Student: How can a nanobody hold on to a surface where small hydrophobic side chains lie among acids, an arginine and exposed loop backbone? That is the problem at this site on the bacterial transcriptional repressor SdpR.

The target sequence is: MDVIGALAEPARRRIAEVLLTGDASVGDLVDALRMSQPAVSKHLRVLRDAGVVTVRAHAQQRIYHLEAGPFRQLDAWLTPYRRLWSRHRDALGEHLLEEEP

The starting nanobody is: EVQLVESGGGVVQPGGSLRLSCAASGFKLRFYNLYWYRQAAGIERELIASITFLGTTKYVDSVKGRFTISRDNSENTMYLQMNSLRAEDTGLYYCAAGNPFVPPGSSGGDYTYWGQGTLVTVSS

Backbone model:
């Protein structure tokens, strides 16, 4: 799924965190992340191509919005892995003896 | 110019309430973790409450349940609601803002926009 690749880069995760607080312009992201505008724009293109963000025009600016769908997909992907920290003891099991080769 | 300006301090009786404000100019609070510190006479400045840019709050035990930190990003202002005030709450209250997107202690100065302080006196 494209969302894992799109969020593999730390800068793109930081962009997503900013957008959790609301929509943002490229200028907002440049200021908040202390990154160059070309770098921010390149990351936004990767995020948009993966469907993680959308863009709209407003007052001569491009405003980016974080889409929930890819994160819902990521959450669903994690579901079977939650068993790694939610194990339940059987009637006769002992948790301390579950560490095996 | 970058500024944080506290207001709302004053003299109040034990059990009373005050609401402190911290207004920012020259930058957007929306992108910052925000903090309230207090300093009593003869004591080092103490962090008492924080709120992340995502809205997660933390408090020291001595104020938990009595103080509430909040932010209003549209007004570029942070607040501290102080209820059930006690004599030991007397001191100078400072607001601060830190940029969560740069490493702590960076030369970009990024945990450190500070206000000037506002005095709170709790006395009978």
């Amino acid at each position: 799924m494209d969302v894992i690749g799109a969020l593999a880069e730390p800068a793109r995760r930081r962009i997503a965190e900013v957008l959790l607080t609301g929509d943002a312009s490229v200028g907002d992201l440049v200021d908040a992340l202390r990154m160059s505008q070309p770098a921010v724009s390149k990351h936004l293109r990767v995020l948009r191509d993966a469907g993680v963000v959308t863009v709209r025009a407003h007052a001569q600016q491009r405003i980016y919005h974080l889409e929930a769908g890819p994160f819902r997909q990521l959450d669903a992907w994690l579901t079977p892995y939650r068993r790694l920290w939610s194990r339940h003891r059987d009637a006769l099991g002992e948790h301390l003896l579950e560490e095996e080769p | 110019e970058v500024q944080l300006v506290e207001s709302g301090g004053g003299v109040v009786q034990p059990g009373g309430s005050l609401r402190l404000s911290c207004a920012a100019s020259g930058f957007k609070l929306r992108f910052y973790n925000l903090y309230w510190y207090r300093q009593a006479a003869g004591i080092e400045r103490e962090l008492i409450a924080s709120i992340t840019f995502l809205g997660t709050t933390k408090y020291v035990d001595s104020v938990k349940g009595r103080f509430t930190i909040s932010r209003d990003n549209s007004e570029n202002t942070m607040y501290l609601q102080m209820n059930s005030l006690r004599a030991e709450d007397t001191g100078l209250y400072y607001c601060a803002a830190g940029n969560p997107f740069v490493p702590p202690g960076s030369s970009g100065g990024d945990y450190t926009y500070w206000g000037q302080g506002t005095l709170v006196t709790v006395s009978s």

Tutor: Structures and outcomes here are computed rather than measured, with each change in binding reflecting how a predictive model rates that variant's interface. Numbering is sequential along each chain, with no antibody scheme.

In the binder's CDR1 loop, Lys28 pairs with target Asp28, Arg30 reaches target Thr21 through Asp23, and Phe31 rests on target Val18, Asp28 and Ala32. Phe53 and Leu54 in CDR2, and Phe101 in CDR3, lie against the target's helices.

Student: What happens in the first step, binder Lys28 to Asn?

Tutor: Predicted affinity falls. Lys28 forms a salt bridge with target Asp28, which a shorter, neutral asparagine cannot reproduce. That is the likely cost, though the variant cannot be placed reliably on the target.

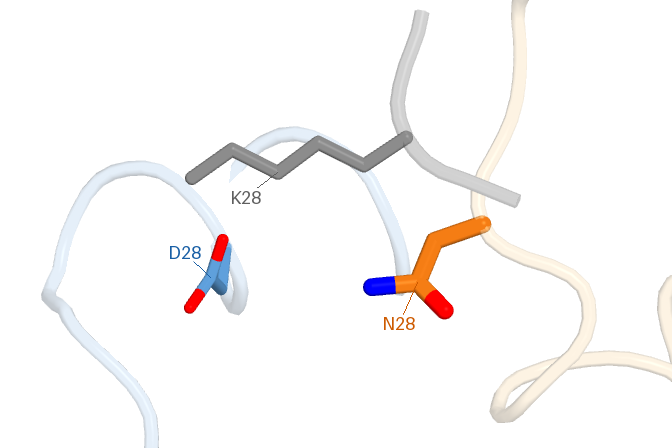
Binder Lys28 to Asn beside target Asp28, with the old side chain gray, the new one orange and target residues blue. Dashes in these pictures mark polar contacts in a single prediction; the text follows the consensus of the predictions, so the two can differ.

Student: And binder Phe101 to Glu?

Tutor: This scores below the start. The ring covers target Val18, Ala32 and Leu33, a hydrophobic patch. The glutamate's position is uncertain, but burying a charge there would probably be costly.

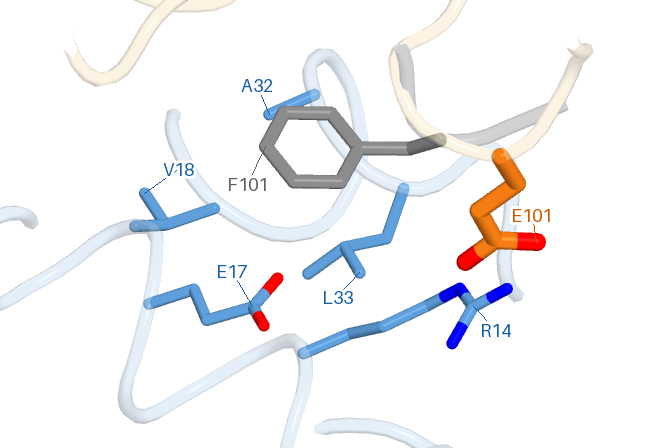
Binder Phe101 to Glu, with target Arg14, Glu17, Val18, Ala32 and Leu33.

Student: What about binder Phe101 to Val?

Tutor: It is also expected to hurt, and no dependable binding geometry emerges. Valine is hydrophobic but small, so the two replacements together suggest that the patch needs the ring's reach and breadth as well as its nonpolar character.

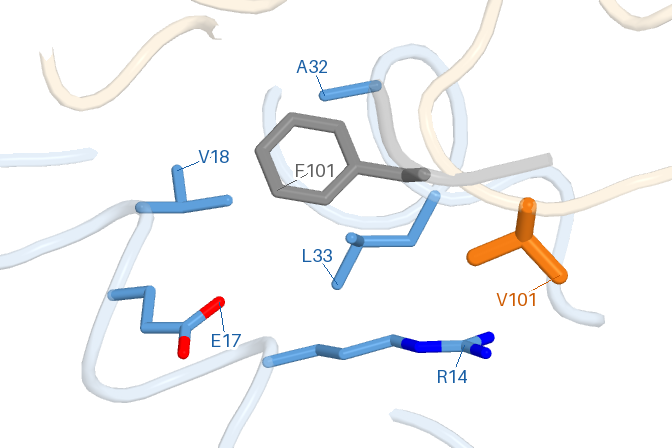
Binder Phe101 to Val, with target Val18, Ala32, Leu33 and their neighbours.

Student: How does the binder fare with Arg30 to Ala, Phe31 to Ile, Leu54 to Phe and Gly108 to Lys?

Tutor: Predicted binding is weaker. Alanine cannot make Arg30's side-chain hydrogen bonds, and isoleucine lacks Phe31's flat face. Leu54 originally touches target Leu20, while Gly108 in CDR3 grazes target Arg34. The new contacts are unclear, and no single edit can be blamed.

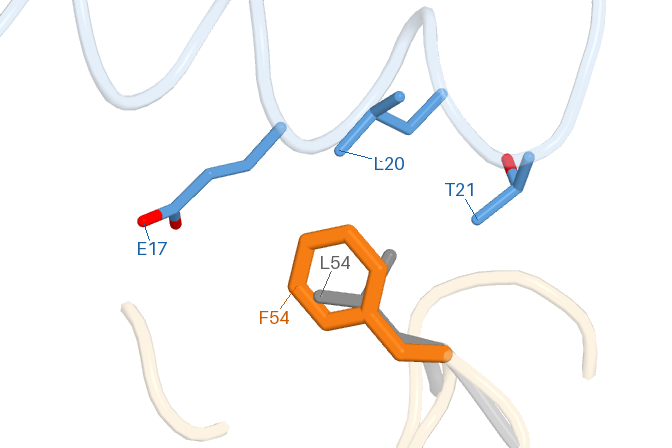
Binder Leu54 to Phe, overlaid on the earlier pose, with target Glu17, Leu20 and Thr21.

Student: Suppose the only edit is binder Arg30 to Asn?

Tutor: The variant is inferior by the score. Arg30 hydrogen bonds to target Thr21 and to the backbone of Gly22 and Asp23. Asparagine can donate hydrogen bonds too, but may be too short to span that loop. The modelled complex is too uncertain to confirm this.

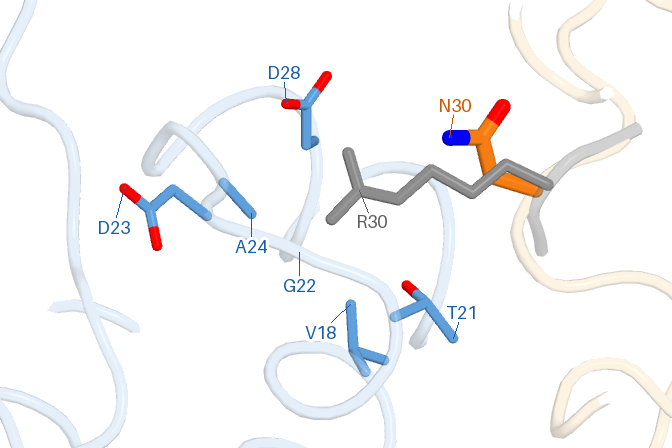
Binder Arg30 to Asn, overlaid on the earlier pose, near target Thr21, Gly22 and Asp23.

Student: And binder Arg30 to Asn combined with Phe31 to Tyr, Phe53 to Tyr and Asp110 to Ile?

Tutor: Predicted affinity falls, so the start remains the current lead. Besides removing the arginine, this adds hydroxyls to rings that lie against the target, Phe53's on target Glu17 and Thr21. It also removes a CDR3 acid at the fringe of target Arg34. The variant has no clear placement, and these effects cannot be separated.

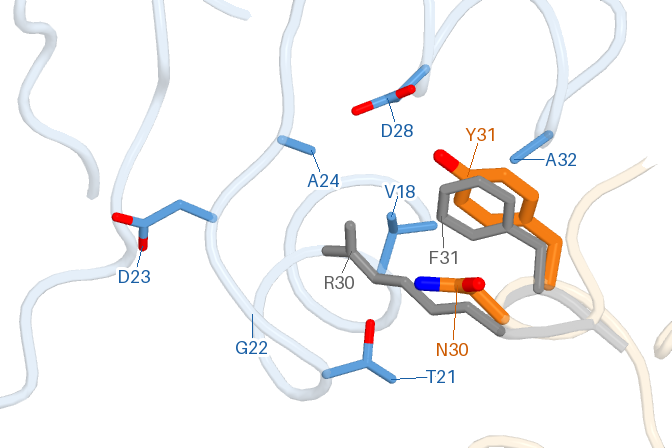
Binder Phe31 to Tyr and Arg30 to Asn, overlaid on the earlier pose, near target Val18, Thr21, Asp28 and Ala32.

Student: What does binder Asn99 to Tyr do in CDR3?

Tutor: Predicted affinity rises, and this becomes the current lead. Asparagine only brushes target Ala32 and Arg34, whereas tyrosine lies against Arg34, plausibly because an aromatic face suits arginine's flat, charged group.

Other contacts shift too. Binder Phe53 gains target Val18, binder Phe101 gains target Arg14, and binder Leu54 trades target Leu20 for Glu17.

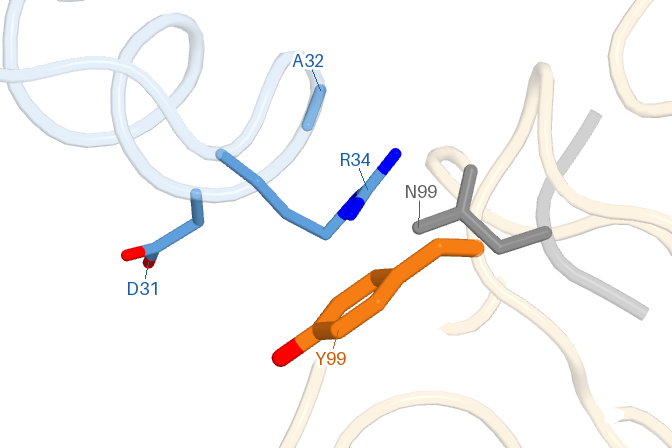
Binder Asn99 to Tyr, with target Asp31, Ala32 and Arg34.

Student: From that lead, what follows from binder Phe53 to Tyr, Tyr99 to Ser, Val102 to Ser and Ser107 to Gly?

Tutor: The set is expected to hurt. It removes the ring against target Arg34 and makes the ring against target Glu17, Val18 and Thr21 more polar. In the lead, Val102 hardly reaches the target and Ser107 has no lasting contact. The ring edits are thus natural suspects, but the variant's geometry is unresolved.

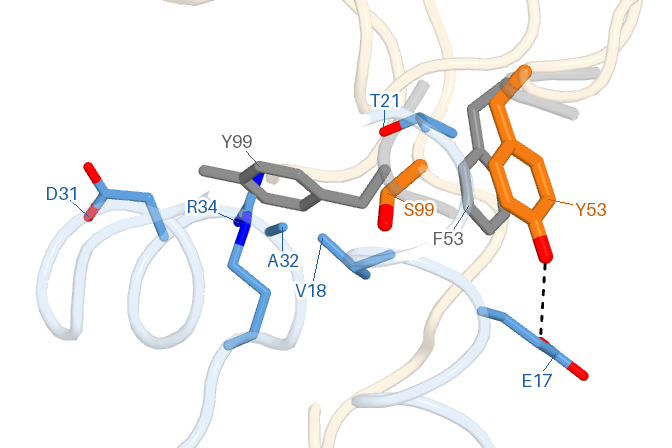
Binder Phe53 to Tyr and Tyr99 to Ser, near target Glu17, Val18, Thr21 and Arg34.

Student: How about binder Leu29 to Ile, Phe31 to Ile, Leu54 to Asp and Gly98 to Glu?

Tutor: That scores below the current lead. Phe31 there covers target Val18, Ala24 and Asp28, and Leu54 touches target Glu17, while the other two make no steady contact. Losing the ring or setting an acid beside Glu17 could each matter, although no trustworthy arrangement is available to check.

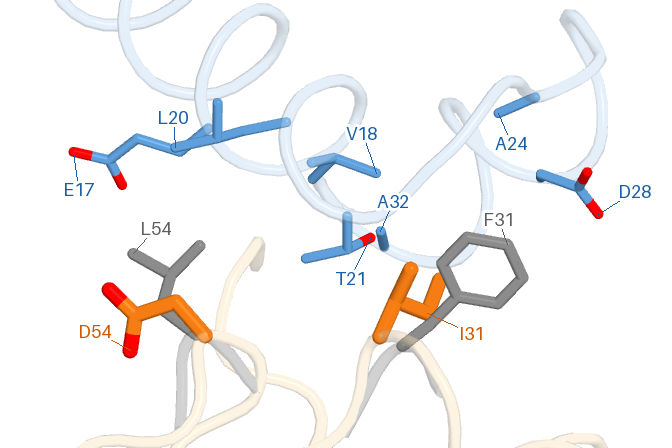
Binder Phe31 to Ile and Leu54 to Asp, overlaid on the earlier pose, near target Glu17, Val18, Ala24 and Asp28.

Student: What about binder Pro104 to Ser?

Tutor: Predicted binding is stronger, so Ser104 joins Tyr99 in the current lead. Neither proline nor serine holds the target here. Elsewhere, binder Tyr32 gains a hydrogen bond to target Arg34, and binder Tyr99 gains one to the backbone of target Ala32. Binder Leu54 regains target Leu20, while binder Tyr111 leaves Arg34. Removing proline's constraint may let CDR3 settle differently.

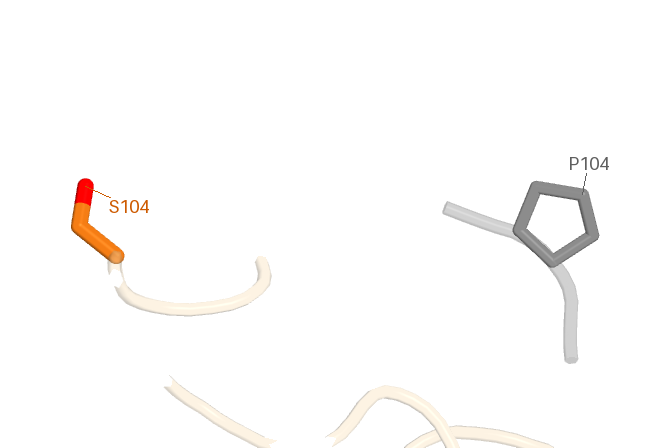
Binder Pro104 to Ser, with the old binder overlaid on the new pose and no target residue close enough to draw.

Student: And binder Ser107 to Gly alone?

Tutor: Predicted affinity is essentially unchanged, and the edit is not kept. Neither residue engages the target consistently from this part of CDR3.

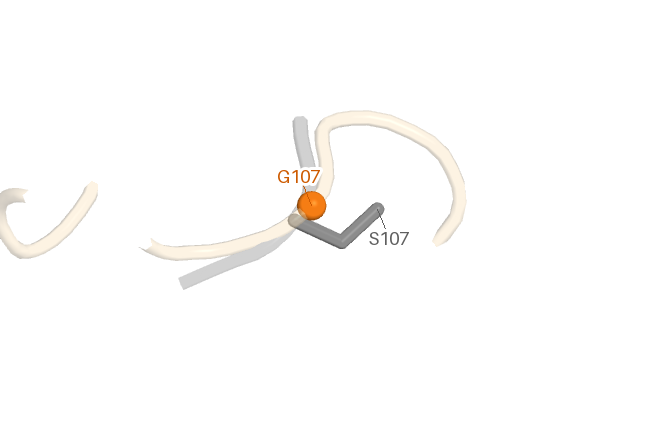
Binder Ser107 to Gly, with no target residue close enough to draw.

Student: What comes of binder Tyr32 to Leu, Phe53 to Tyr, Leu54 to Asn and Tyr99 to Ser?

Tutor: Predicted affinity falls sharply. In the lead, both tyrosines meet target Arg34, and Tyr99 also hydrogen bonds to the backbone of target Ala32 and Leu33. This step replaces both while making the CDR2 pair on the Glu17 helix more polar. The variant finds no convincing fit, and each edit's share is unknown.

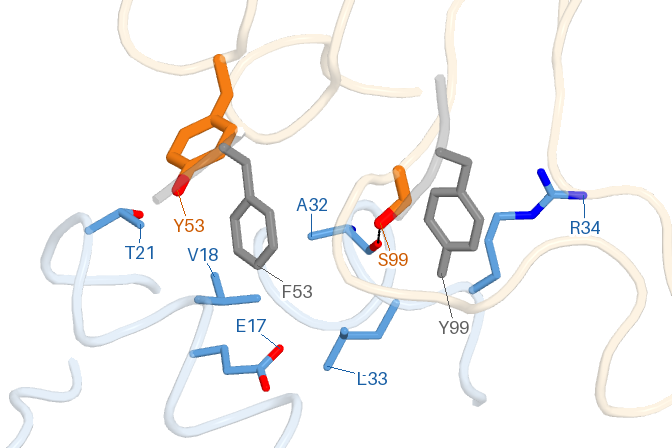
Binder Tyr99 to Ser and Phe53 to Tyr, with target Glu17, Val18, Thr21, Ala32, Leu33 and Arg34.

Student: What does binder Tyr113 to Ala do?

Tutor: It scores about level with the current lead, which stays. This CDR3 tyrosine only skims target Arg34, and alanine makes no stable contact. Binder Tyr32 also loses its bond to Arg34, and binder Leu54 leaves target Leu20, suggesting that those contacts contribute little.

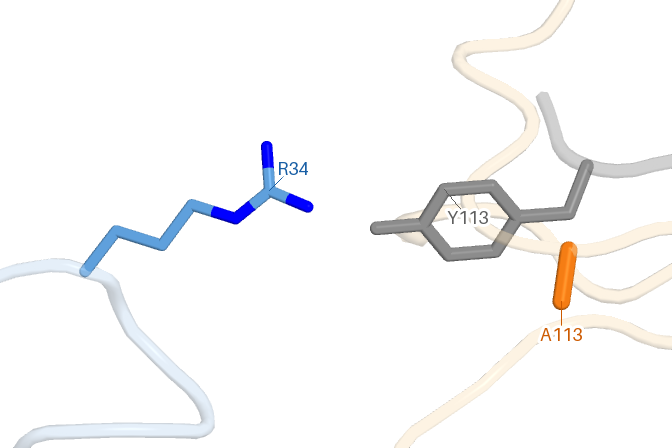
Binder Tyr113 to Ala, with target Arg34.

Student: And binder Tyr99 to Gly?

Tutor: Predicted binding is about the same, and the lead keeps Tyr99. Glycine loses the hydrogen bonds to the target backbone and scarcely meets Arg34. Among other shifts, binder Pro100 gains target Ala32, binder Phe101 gains target Leu33, and binder Phe31 moves from Ala32 to Ala24. This repacking may compensate, so despite its earlier benefit the tyrosine appears dispensable in this background.

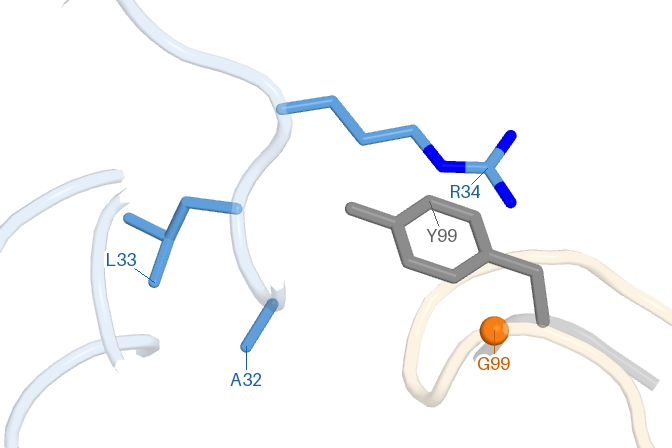
Binder Tyr99 to Gly, with target Ala32, Leu33 and Arg34.

Student: What happens with binder Phe53 to Tyr by itself?

Tutor: It scores far below the current lead. Phenylalanine rests on target Glu17, Val18 and Thr21. Tyrosine still touches Glu17 and adds a hydrogen bond to it, but loses the other two. Accommodating the hydroxyl probably pulls the ring from its seat. This edit may also have burdened the earlier combinations containing it.

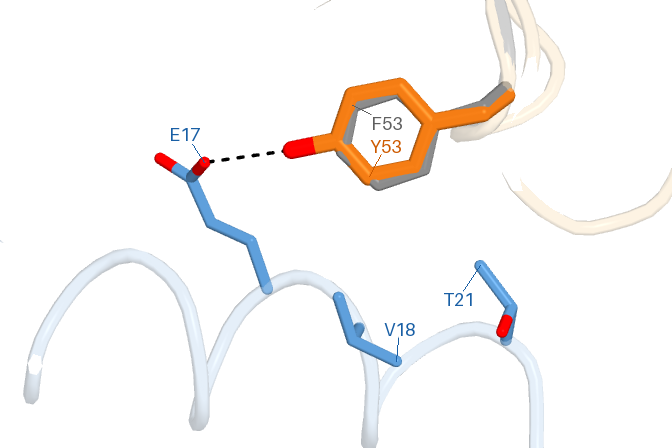
Binder Phe53 to Tyr, with target Glu17, Val18 and Thr21.

Student: How about binder Thr57 to Ile, Val102 to Pro, Pro103 to Glu and Thr112 to Lys?

Tutor: This variant is superior by the score, and all four edits are carried forward. None of the old residues holds the target steadily. Now Glu103 forms a salt bridge with target Arg34 and Lys112 just reaches target Asp31, while Ile57 in CDR2 and Pro102 have no regular contact.

Binder Phe31, Pro100 and Phe101 gain packing against target Ala24, Ala32 and Glu17, respectively, as the hydrogen bonds from binder Tyr32 and Tyr99 disappear. The new charge pair is an appealing explanation, but no variant isolates it.

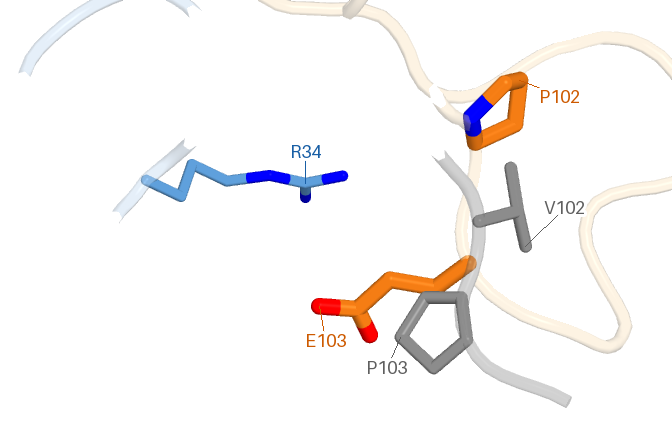
Binder Pro103 to Glu and Val102 to Pro, with target Arg34.

Student: Which design comes out best overall?

Tutor: The one carrying Ile57, Tyr99, Pro102, Glu103, Ser104 and Lys112. Its predicted binding is far stronger than the start's, with moderate confidence in the modelled interface.

Its sequence is: EVQLVESGGGVVQPGGSLRLSCAASGFKLRFYNLYWYRQAAGIERELIASITFLGTIKYVDSVKGRFTISRDNSENTMYLQMNSLRAEDTGLYYCAAGYPFPESGSSGGDYKYWGQGTLVTVSS

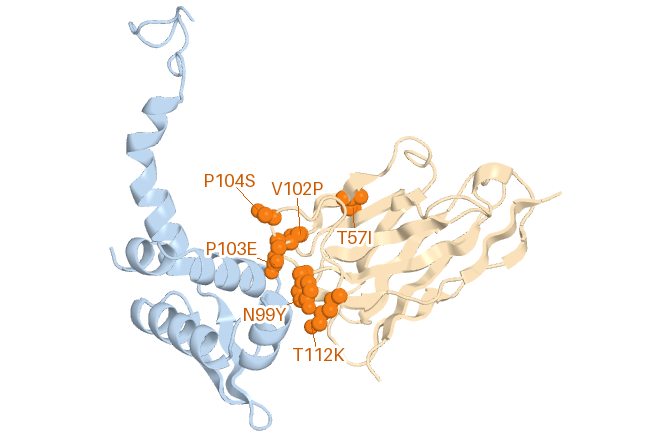
The whole final complex, with the target pale blue, the binder pale orange and side chains that differ from the start as orange spheres.

Student: So what does this target want from a binder?

Tutor: The predictions favor phenylalanines at binder positions 31, 53 and 101, gathered around target Val18. Single edits support Phe53 and Phe101, while Phe31 changes only in combinations. They also favor long, positive side chains in CDR1: Lys28 for target Asp28, and Arg30 for target Thr21 and the adjoining loop backbone.

Around target Arg34, the best design offers Tyr99 for packing and Glu103 and Asp110 for salt bridges, though the tyrosine can be replaced and neither acid is tested alone. Serine is favored over proline at binder position 104, perhaps through loop shape.

The predictions argue against swapping Lys28 or Arg30 for a short, neutral residue, putting a small or acidic side chain at 101, and especially adding a hydroxyl at 53, even though it makes a new hydrogen bond.